Q: What chemical problem does this site on tRNA-specific adenosine deaminase pose?

A: It mixes greasy side chains with charged ones and exposed backbone, so a minibinder must cover the nonpolar surface without stranding polar groups. All structures and outcomes here are computed predictions, not laboratory measurements.

Q: Here are the sequences.

Target: MEYIEVAIEEAKKGLQEGGIPIGSILVKDGKIIGRGHNKRVQDNDPIMHAEIDCLRNAGRIGRYNGSIIYSTLMPCYLCAGAIVQFGIKKVIVGESETFADRKNLSYRRG

Starting binder: ELRLYLGELVREDGTVTPATIFENKSGNKIFFYMAADDEDPDDAEYYAAEVDADGNIISEQEIEGAEEIRELLQ

This is the structural model for those sequences.
Amino acid sequence: MEYIEVAIEEAKKGLQEGGIPIGSILVKDGKIIGRGHNKRVQDNDPIMHAEIDCLRNAGRIGRYNGSIIYSTLMPCYLCAGAIVQFGIKKVIVGESETFADRKNLSYRRG
Amino acid sequence: ELRLYLGELVREDGTVTPATIFENKSGNKIFFYMAADDEDPDDAEYYAAEVDADGNIISEQEIEGAEEIRELLQ
């Protein structure tokens, strides 16, 4: 299973739990060493984004250098700060099969 | 079976927003995305736009949790 697909499975798990469907995984040396999903609803916690949950679940692993985060949605500023602080230099968003559906949108004025 | 795809929501003014895309049972696409909240940068706002086969937004709403998404997937 591709790494991004595991992040997608985390997003699906979050949805099943009643939350926001955003997933993330942390990969180092070809192994998934952390995984998580947005827990804003589940934990009533505005900072428990998918990447934060993922890093929490990975725990104290010594060094995060050489690891890669895969996320189903672009990290916010909070999560980007954590990623930079830990020296995680690579973030992958949407490198699996992507359905590119580009449309100009219009809406009615009421 | 829930299918998730990654893509972009493109608006008439040319704004492009990364989105996670779901398909509902009627064949419409649900574009799930995040918008920055300048008033509360620690609490991201999430939205979903339902788009028909012709590219028209037929609904757009803030997402607080799974219930709103489940309704759109019907």
């Amino acid at each position: 299973m591709e790494y991004i697909e595991v992040a997608i499975e985390e997003a699906k798990k979050g949805l099943q739990e009643g939350g926001i469907p955003i997933g993330s995984i942390l990969v180092k040396d070809g192994k998934i060493i952390g995984r998580g999903h947005n827990k804003r609803v589940q934990d009533n916690d505005p900072i428990m984004h998918a990447e934060i949950d993922c890093l929490r679940n990975a725990g104290r692993i010594g060094r995060y250098n050489g690891s890669i985060i895969y996320s189903t949605l672009m990290p916010c500023y909070l999560c980007a700060g954590a990623i930079v602080q830990f020296g995680i230099k690579k973030v992958i968003v949407g490198e699996s099969e992507t359905f590119a559906d580009r449309k100009n949108l219009s809406y009615r004025r009421g | 079976e829930l299918r998730l795809y990654l893509g972009e929501l493109v608006r008439e003014d040319g704004t492009v927003t990364p989105a996670t895309i779901f398909e509902n049972k009627s064949g419409n696409k649900i574009f799930f995305y995040m918008a920055a909240d300048d008033e509360d940068p620690d609490d991201a706002e999430y939205y979903a736009a339902e788009v028909d086969a012709d590219g028209n937004i037929i609904s757009e709403q803030e997402i607080e949790g799974a219930e709103e998404i489940r309704e759109l997937l019907q």

Each trial changes the best binder so far, the parent sequence. What happens to binding in the first, the L6I, L9V variant?

A: It likely stays put, so the parent sequence stands. In the binder's first strand, I6 keeps the leucine's contact with target G94 and adds I8 and T72, while V9 settles against target L105. These conservative swaps may just redistribute packing, since binder I69 loses target P21.

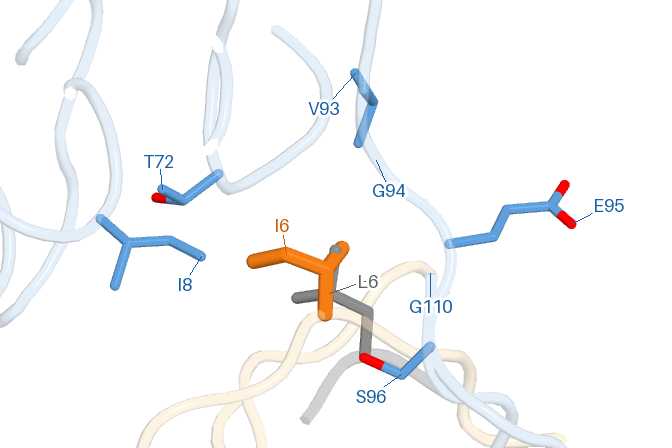
L6I beside target I8, T72 and G94, with the old side chain gray, the new one orange and target residues blue. These views use one predicted model apiece and draw its polar contacts as dashes; the text counts only contacts that most of the models share.

Q: What do F31Q and D43E do to affinity?

A: Nothing meaningful is predicted, and neither is kept. Position 31, in the third strand, has no lasting target contact either way. Loop residue E43 preserves the aspartate's charge and its salt bridge to target R40, and reaches target P46. The binder shifts, trading contacts elsewhere.

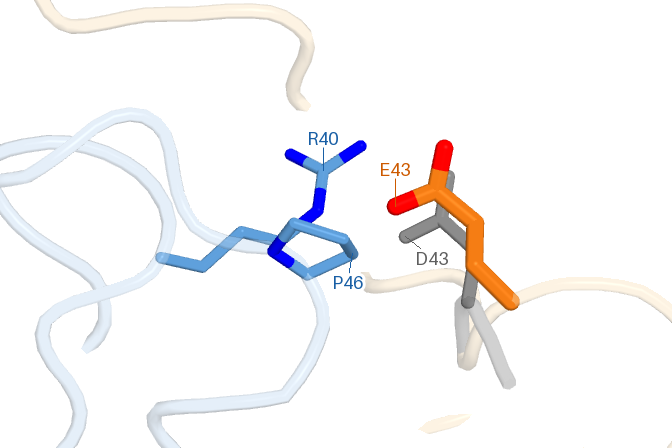
D43E with target R40 and P46.

Q: How does binding shift, if at all, with F31H and I69E?

A: It is predicted to shift downward, so both are dropped. The variant cannot be placed reliably on the target. F31 has no stable contact to lose, but I69, in the binder's helix, lies against target L15 and P21. A charge on that greasy patch is the likelier culprit, though not tested alone.

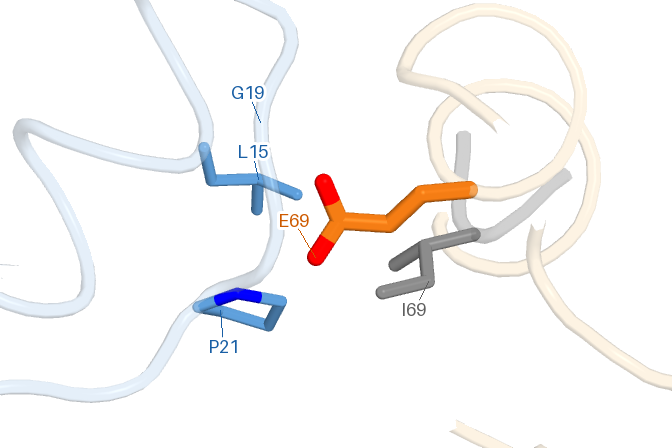
I69E near target L15 and P21, with the variant laid onto the earlier pose.

Q: What happens to binding in the E8R variant?

A: It likely goes up, making this the parent sequence. The first-strand glutamate forms a salt bridge with target R102, whereas the arginine only grazes target S106. Hydrogen bonds from binder T20 and A66 also go, so the contacts do not explain the gain.

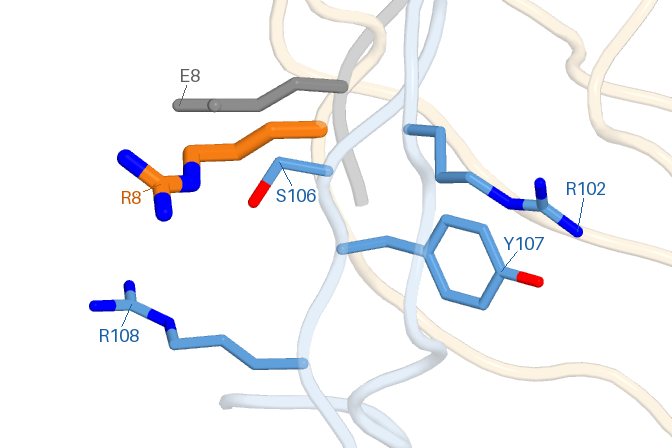
E8R with target R102 and S106.

Q: What do L4M, M34R and A66G do to affinity?

A: They raise it in the prediction and carry forward. Flexible M4, in a loop, adds target A11 to the leucine's I8 and K12. Third-strand R34 trades methionine's packing on target C76 for light contact along L73 to C76. In the helix, G66 gives up packing on target L15 and G18 but hydrogen-bonds, backbone to backbone, with G19 as well as G18, perhaps by approaching more closely. The binder repositions, and no single change can be credited.

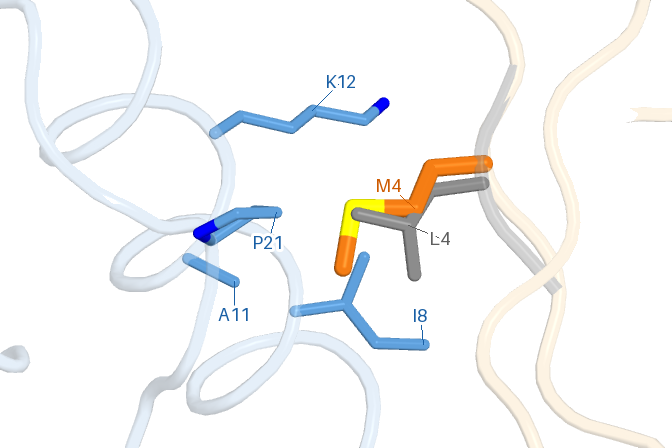
L4M among target I8, A11 and K12.

Q: How does binding shift with P18N and G65N?

A: Upward, as modelled, and both join the parent sequence. N18 lightly meets target M74 and V93 besides L73, and replacing proline may suit the second strand by restoring a backbone NH. Loop residue N65 rests on target V41, which glycine only skims. Binder F32 also regains target I20.

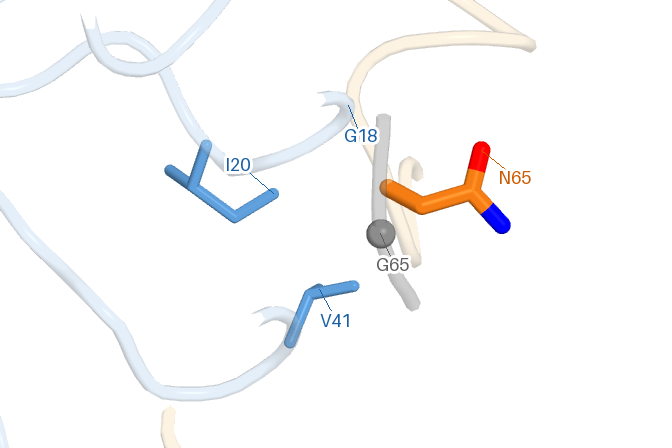
G65N with target G18, I20 and V41.

Q: What happens to binding in the T20A, D42E variant?

A: It likely goes up, and the pair is kept. Second-strand A20 retains only a brush with target L73, losing P21 and T72, while loop residue 42 drifts from target P46. The smaller alanine may let the binder reseat: its L2 now packs against target K12, M4 reaches target T72, and Y46 hydrogen-bonds to target N38.

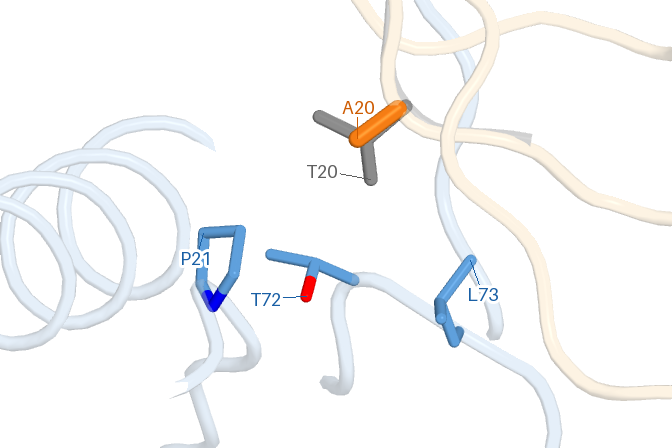
T20A with target P21, T72 and L73.

Q: What do R11E, E23I and E39W do to affinity?

A: Predicted affinity holds steady, and the parent sequence stays. These positions, in the first strand, second strand and a loop, make no persistent target contact before or after, which probably explains why such different chemistry is tolerated.

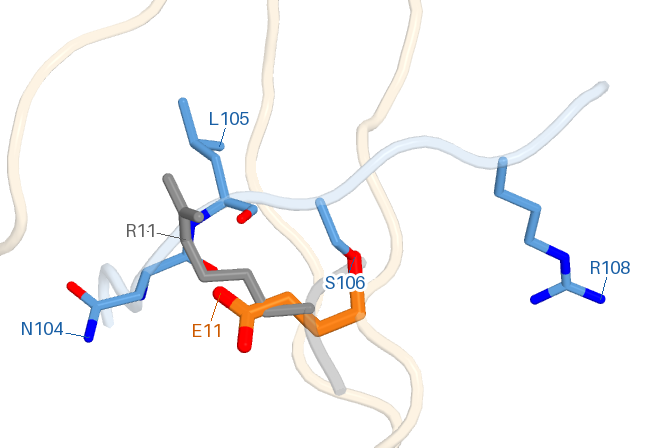
R11E near target N104, L105 and R108.

Q: How does binding shift with L6M, N18Q and F22W?

A: Downward in the prediction, so none is kept. M6 retains most of the leucine's packing and gains a backbone hydrogen bond with target E97. Q18 hydrogen-bonds to target M74's backbone, and second-strand W22 adds target K12 to L15 and P21. But the binder moves: L2 and M4 lose packing on target K12, and F32 on target L73. Larger side chains may displace contacts worth more than those they add.

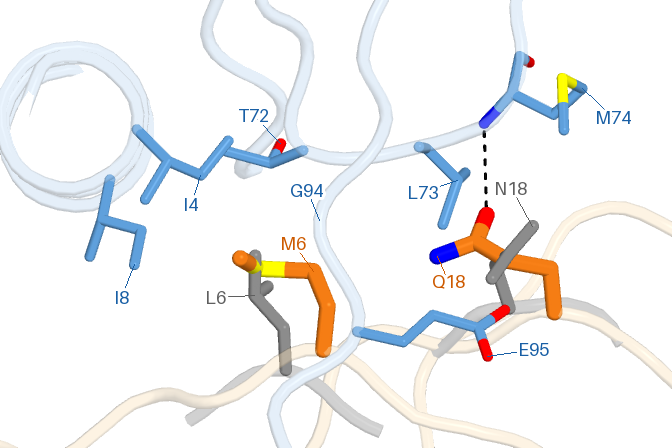
L6M and N18Q with target I8, T72, L73 and M74.

Q: What happens to binding in the M4L, Y46D variant?

A: It likely falls sharply, with no dependable bound arrangement, and the variant is discarded. M4 covers target I8, A11, K12 and T72, but earlier designs accommodate leucine there. Suspicion therefore falls on the fourth strand, where Y46 lies against target I20, I22 and R40 and hydrogen-bonds to N38. A short, charged aspartate cannot replace that ring.

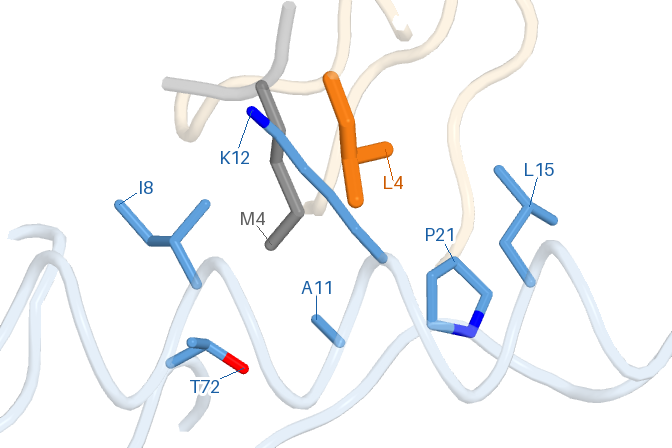
M4L among target I8, A11, K12 and T72.

Q: What do G7A and G66S do to affinity?

A: They lower predicted affinity greatly and are dropped. First-strand A7 meets target Y107, where glycine skims E95. S66 still hydrogen-bonds to target G18 but loses the backbone pairing with G18 and G19. The binder shifts, pulling F32 off target I20, I22 and L73. Either added side chain might force this, although earlier designs tolerate alanine at 66.

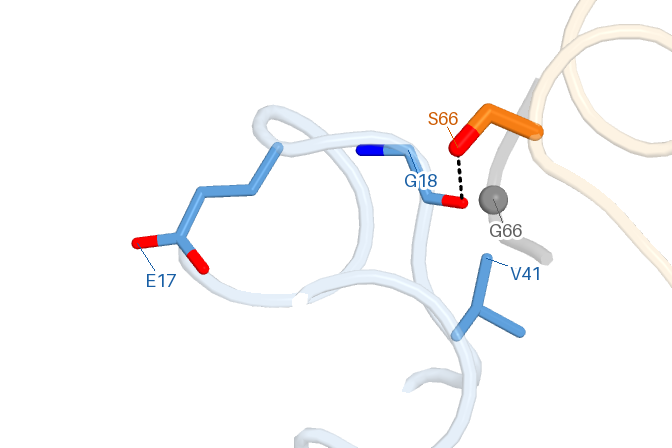
G66S near target G18 and V41, with the old binder laid onto the new pose.

Q: How does binding shift with R11W and D54T?

A: No real shift is predicted, so the parent sequence remains. Unlike arginine, W11 lies against target N104 and Y107, while loop position 54 stays clear of the target. The new packing may be offset as the binder moves, breaking the E45 salt bridge to target R40 and the Y46 bond to target N38.

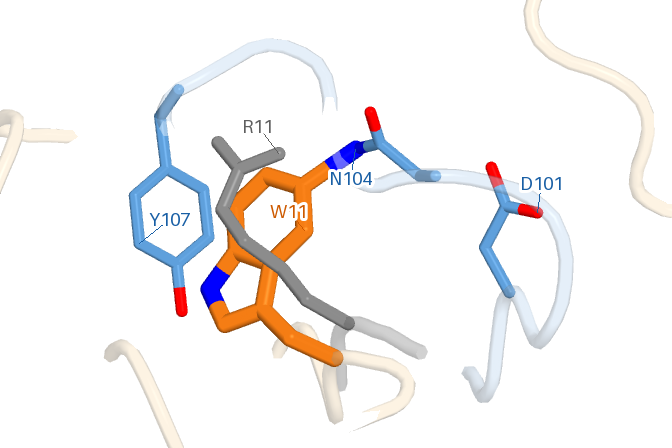
R11W near target N104 and Y107, with the old binder laid onto the new pose.

Q: What happens to binding in the N18W, V51Q variant?

A: It likely goes down, and neither is kept. W18 replaces light contacts with packing on target M74, V93 and S96, while fourth-strand Q51 only grazes target A100 and Y107. Binder R8 loses a salt bridge it has formed with target E95. As with glutamine, extra bulk at 18 may fit poorly, though neither is tested alone.

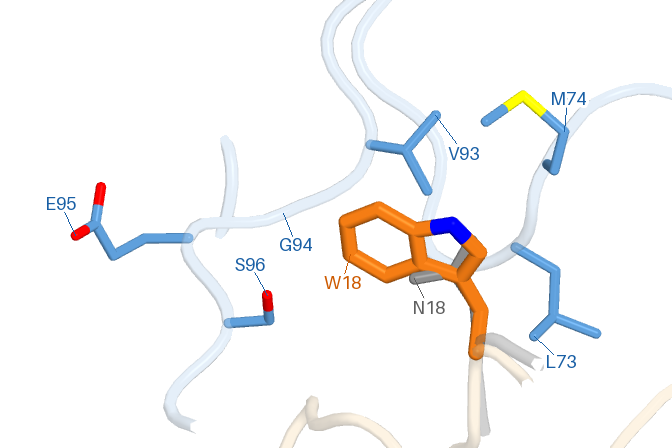
N18W with target M74, V93 and S96.

Q: What does R11K do to affinity?

A: Nothing meaningful, by prediction, and R11 stays. Neither basic side chain holds on to the target. Binder Y46 loses its hydrogen bond to target N38, suggesting that this bond is dispensable.

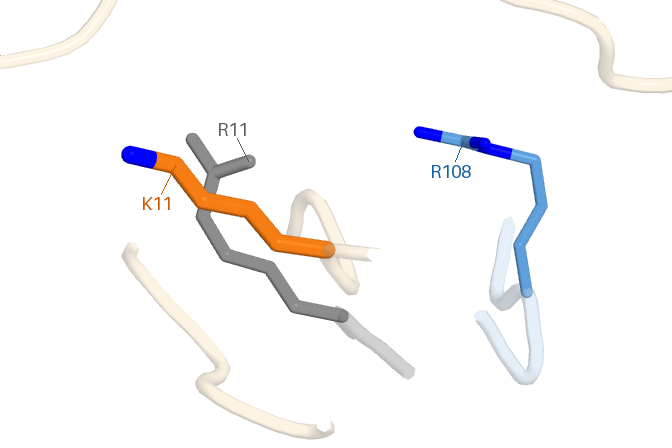
R11K near target R108.

Q: How does binding shift with G7N and E45A?

A: Steeply downward, as computed, so both are dropped. N7 brushes target F99 instead of E95, and binder R8 loses its bridge to E95. Loop residue A45 cannot pair with target R40, though binder D43 takes over. Since the E45 bridge also disappears harmlessly in the R11W, D54T variant, losing glycine 7 is the stronger suspect.

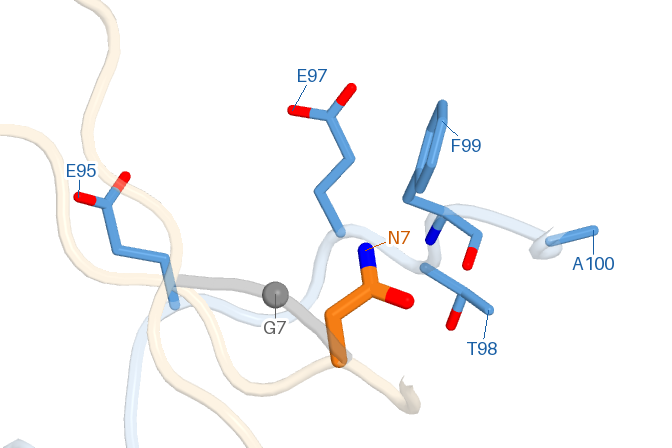
G7N near target E95 and F99.

Q: What happens to binding in the A19E, I63V variant?

A: It likely drops a long way, and the parent sequence stands. Second-strand position 19 still just reaches target L73, and loop position 63 target I20. The binder shifts, and its L2 loses packing on target K12. These contacts explain little, though a charge beside L73 or a disturbed fold could contribute.

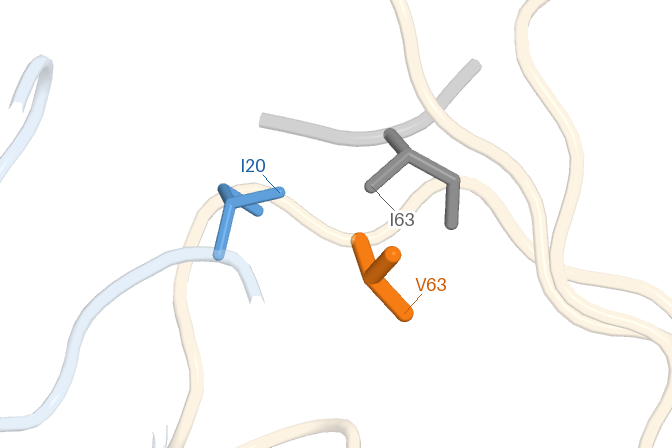
I63V beside target I20.

Q: What do R8P and K29N do to affinity?

A: It is expected to hold steady, so neither is adopted. P8 exchanges the salt bridge to target E95 for packing on F99. Third-strand N29 leaves target F99 and hydrogen-bonds to R102. The trades may cancel, and arginine at 8 appears replaceable.

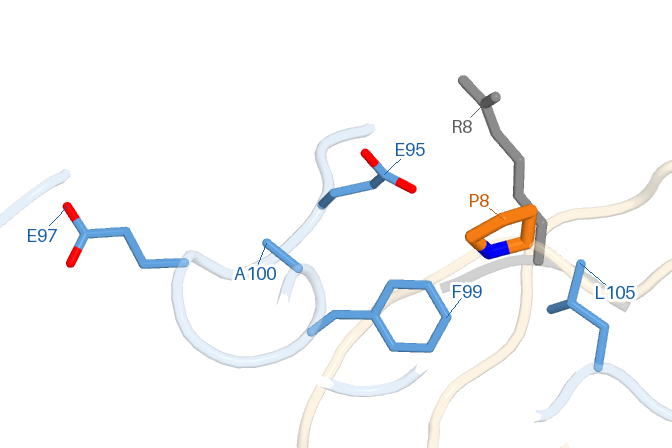
R8P with target E95 and F99.

Q: How does binding shift with K29M and E64N?

A: It doesn't in the prediction, leaving the parent sequence in place. M29 loses lysine's contact with target F99. Loop residue N64 gives up the salt bridge to target R40 and skims I20 and V41. Such exposed charge pairs may be worth little because water competes for them.

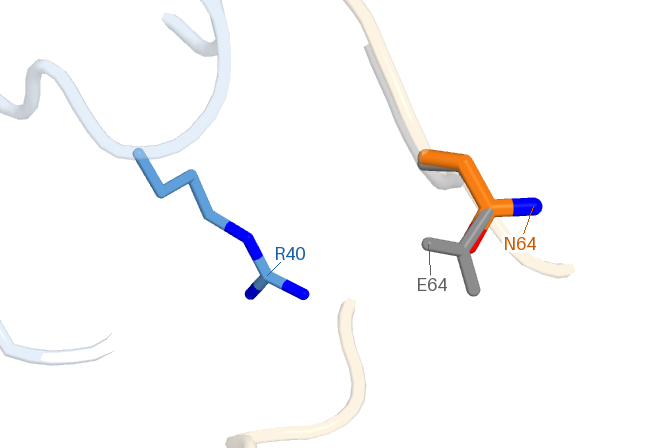
E64N near target R40.

Q: What happens to binding in the Y5R, A49R variant?

A: It likely goes up, and both are kept. First-strand R5 swaps tyrosine's packing on target F99 for a salt bridge with E97. Fourth-strand R49 just reaches target N104, where alanine has no contact, and binder N18 packs against target L73. The new charge pair plausibly helps, but its share is not isolated.

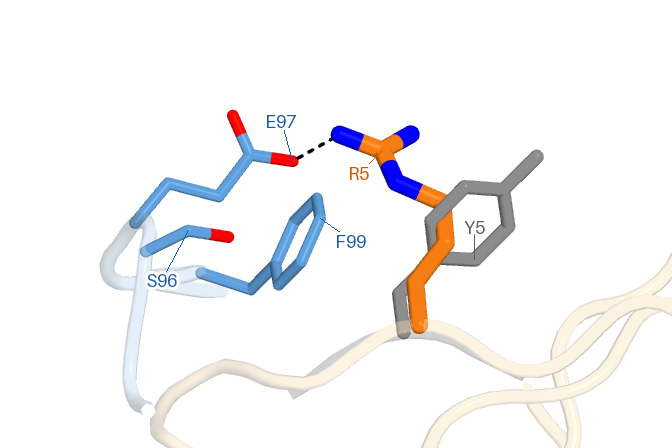
Y5R with target E97 and F99.

Q: Which design is best overall?

A: This last one, predicted to bind far better than the start and with a confidently modelled interface. It carries L4M, Y5R, E8R, P18N, T20A, M34R, D42E, A49R, G65N and A66G.

Final binder: ELRMRLGRLVREDGTVTNAAIFENKSGNKIFFYRAADDEDPEDAEYYAREVDADGNIISEQEIENGEEIRELLQ

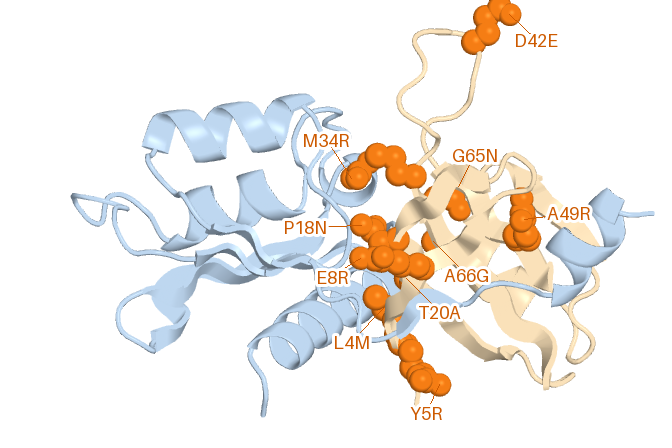
The final complex, with the target pale blue, the binder pale orange and side chains that differ from the start as orange spheres.

Q: What does this target want from a binder?

A: The predictions favor a nonpolar centre: aromatic F32 and Y46 over target I20 and I22, with F22 and I69 against target L15 and P21. Flexible or aliphatic side chains at binder 4 and 6 cover target I8 and T72. Around these, the favored design has glycine at 66 against the backbone of target G18 and G19, modest asparagines at 18 and 65, alanine at 20, R34 bonding to target M74's backbone, and R5 opposite target E97. Binder position 11 is permissive, and individual salt bridges to target R40 seem expendable.

The predictions argue against acidic residues at binder 19, 46 or 69, any side chain at 7, serine at 66, and more bulk at 18 or 22. Each warning comes from combined changes, so it remains an inference.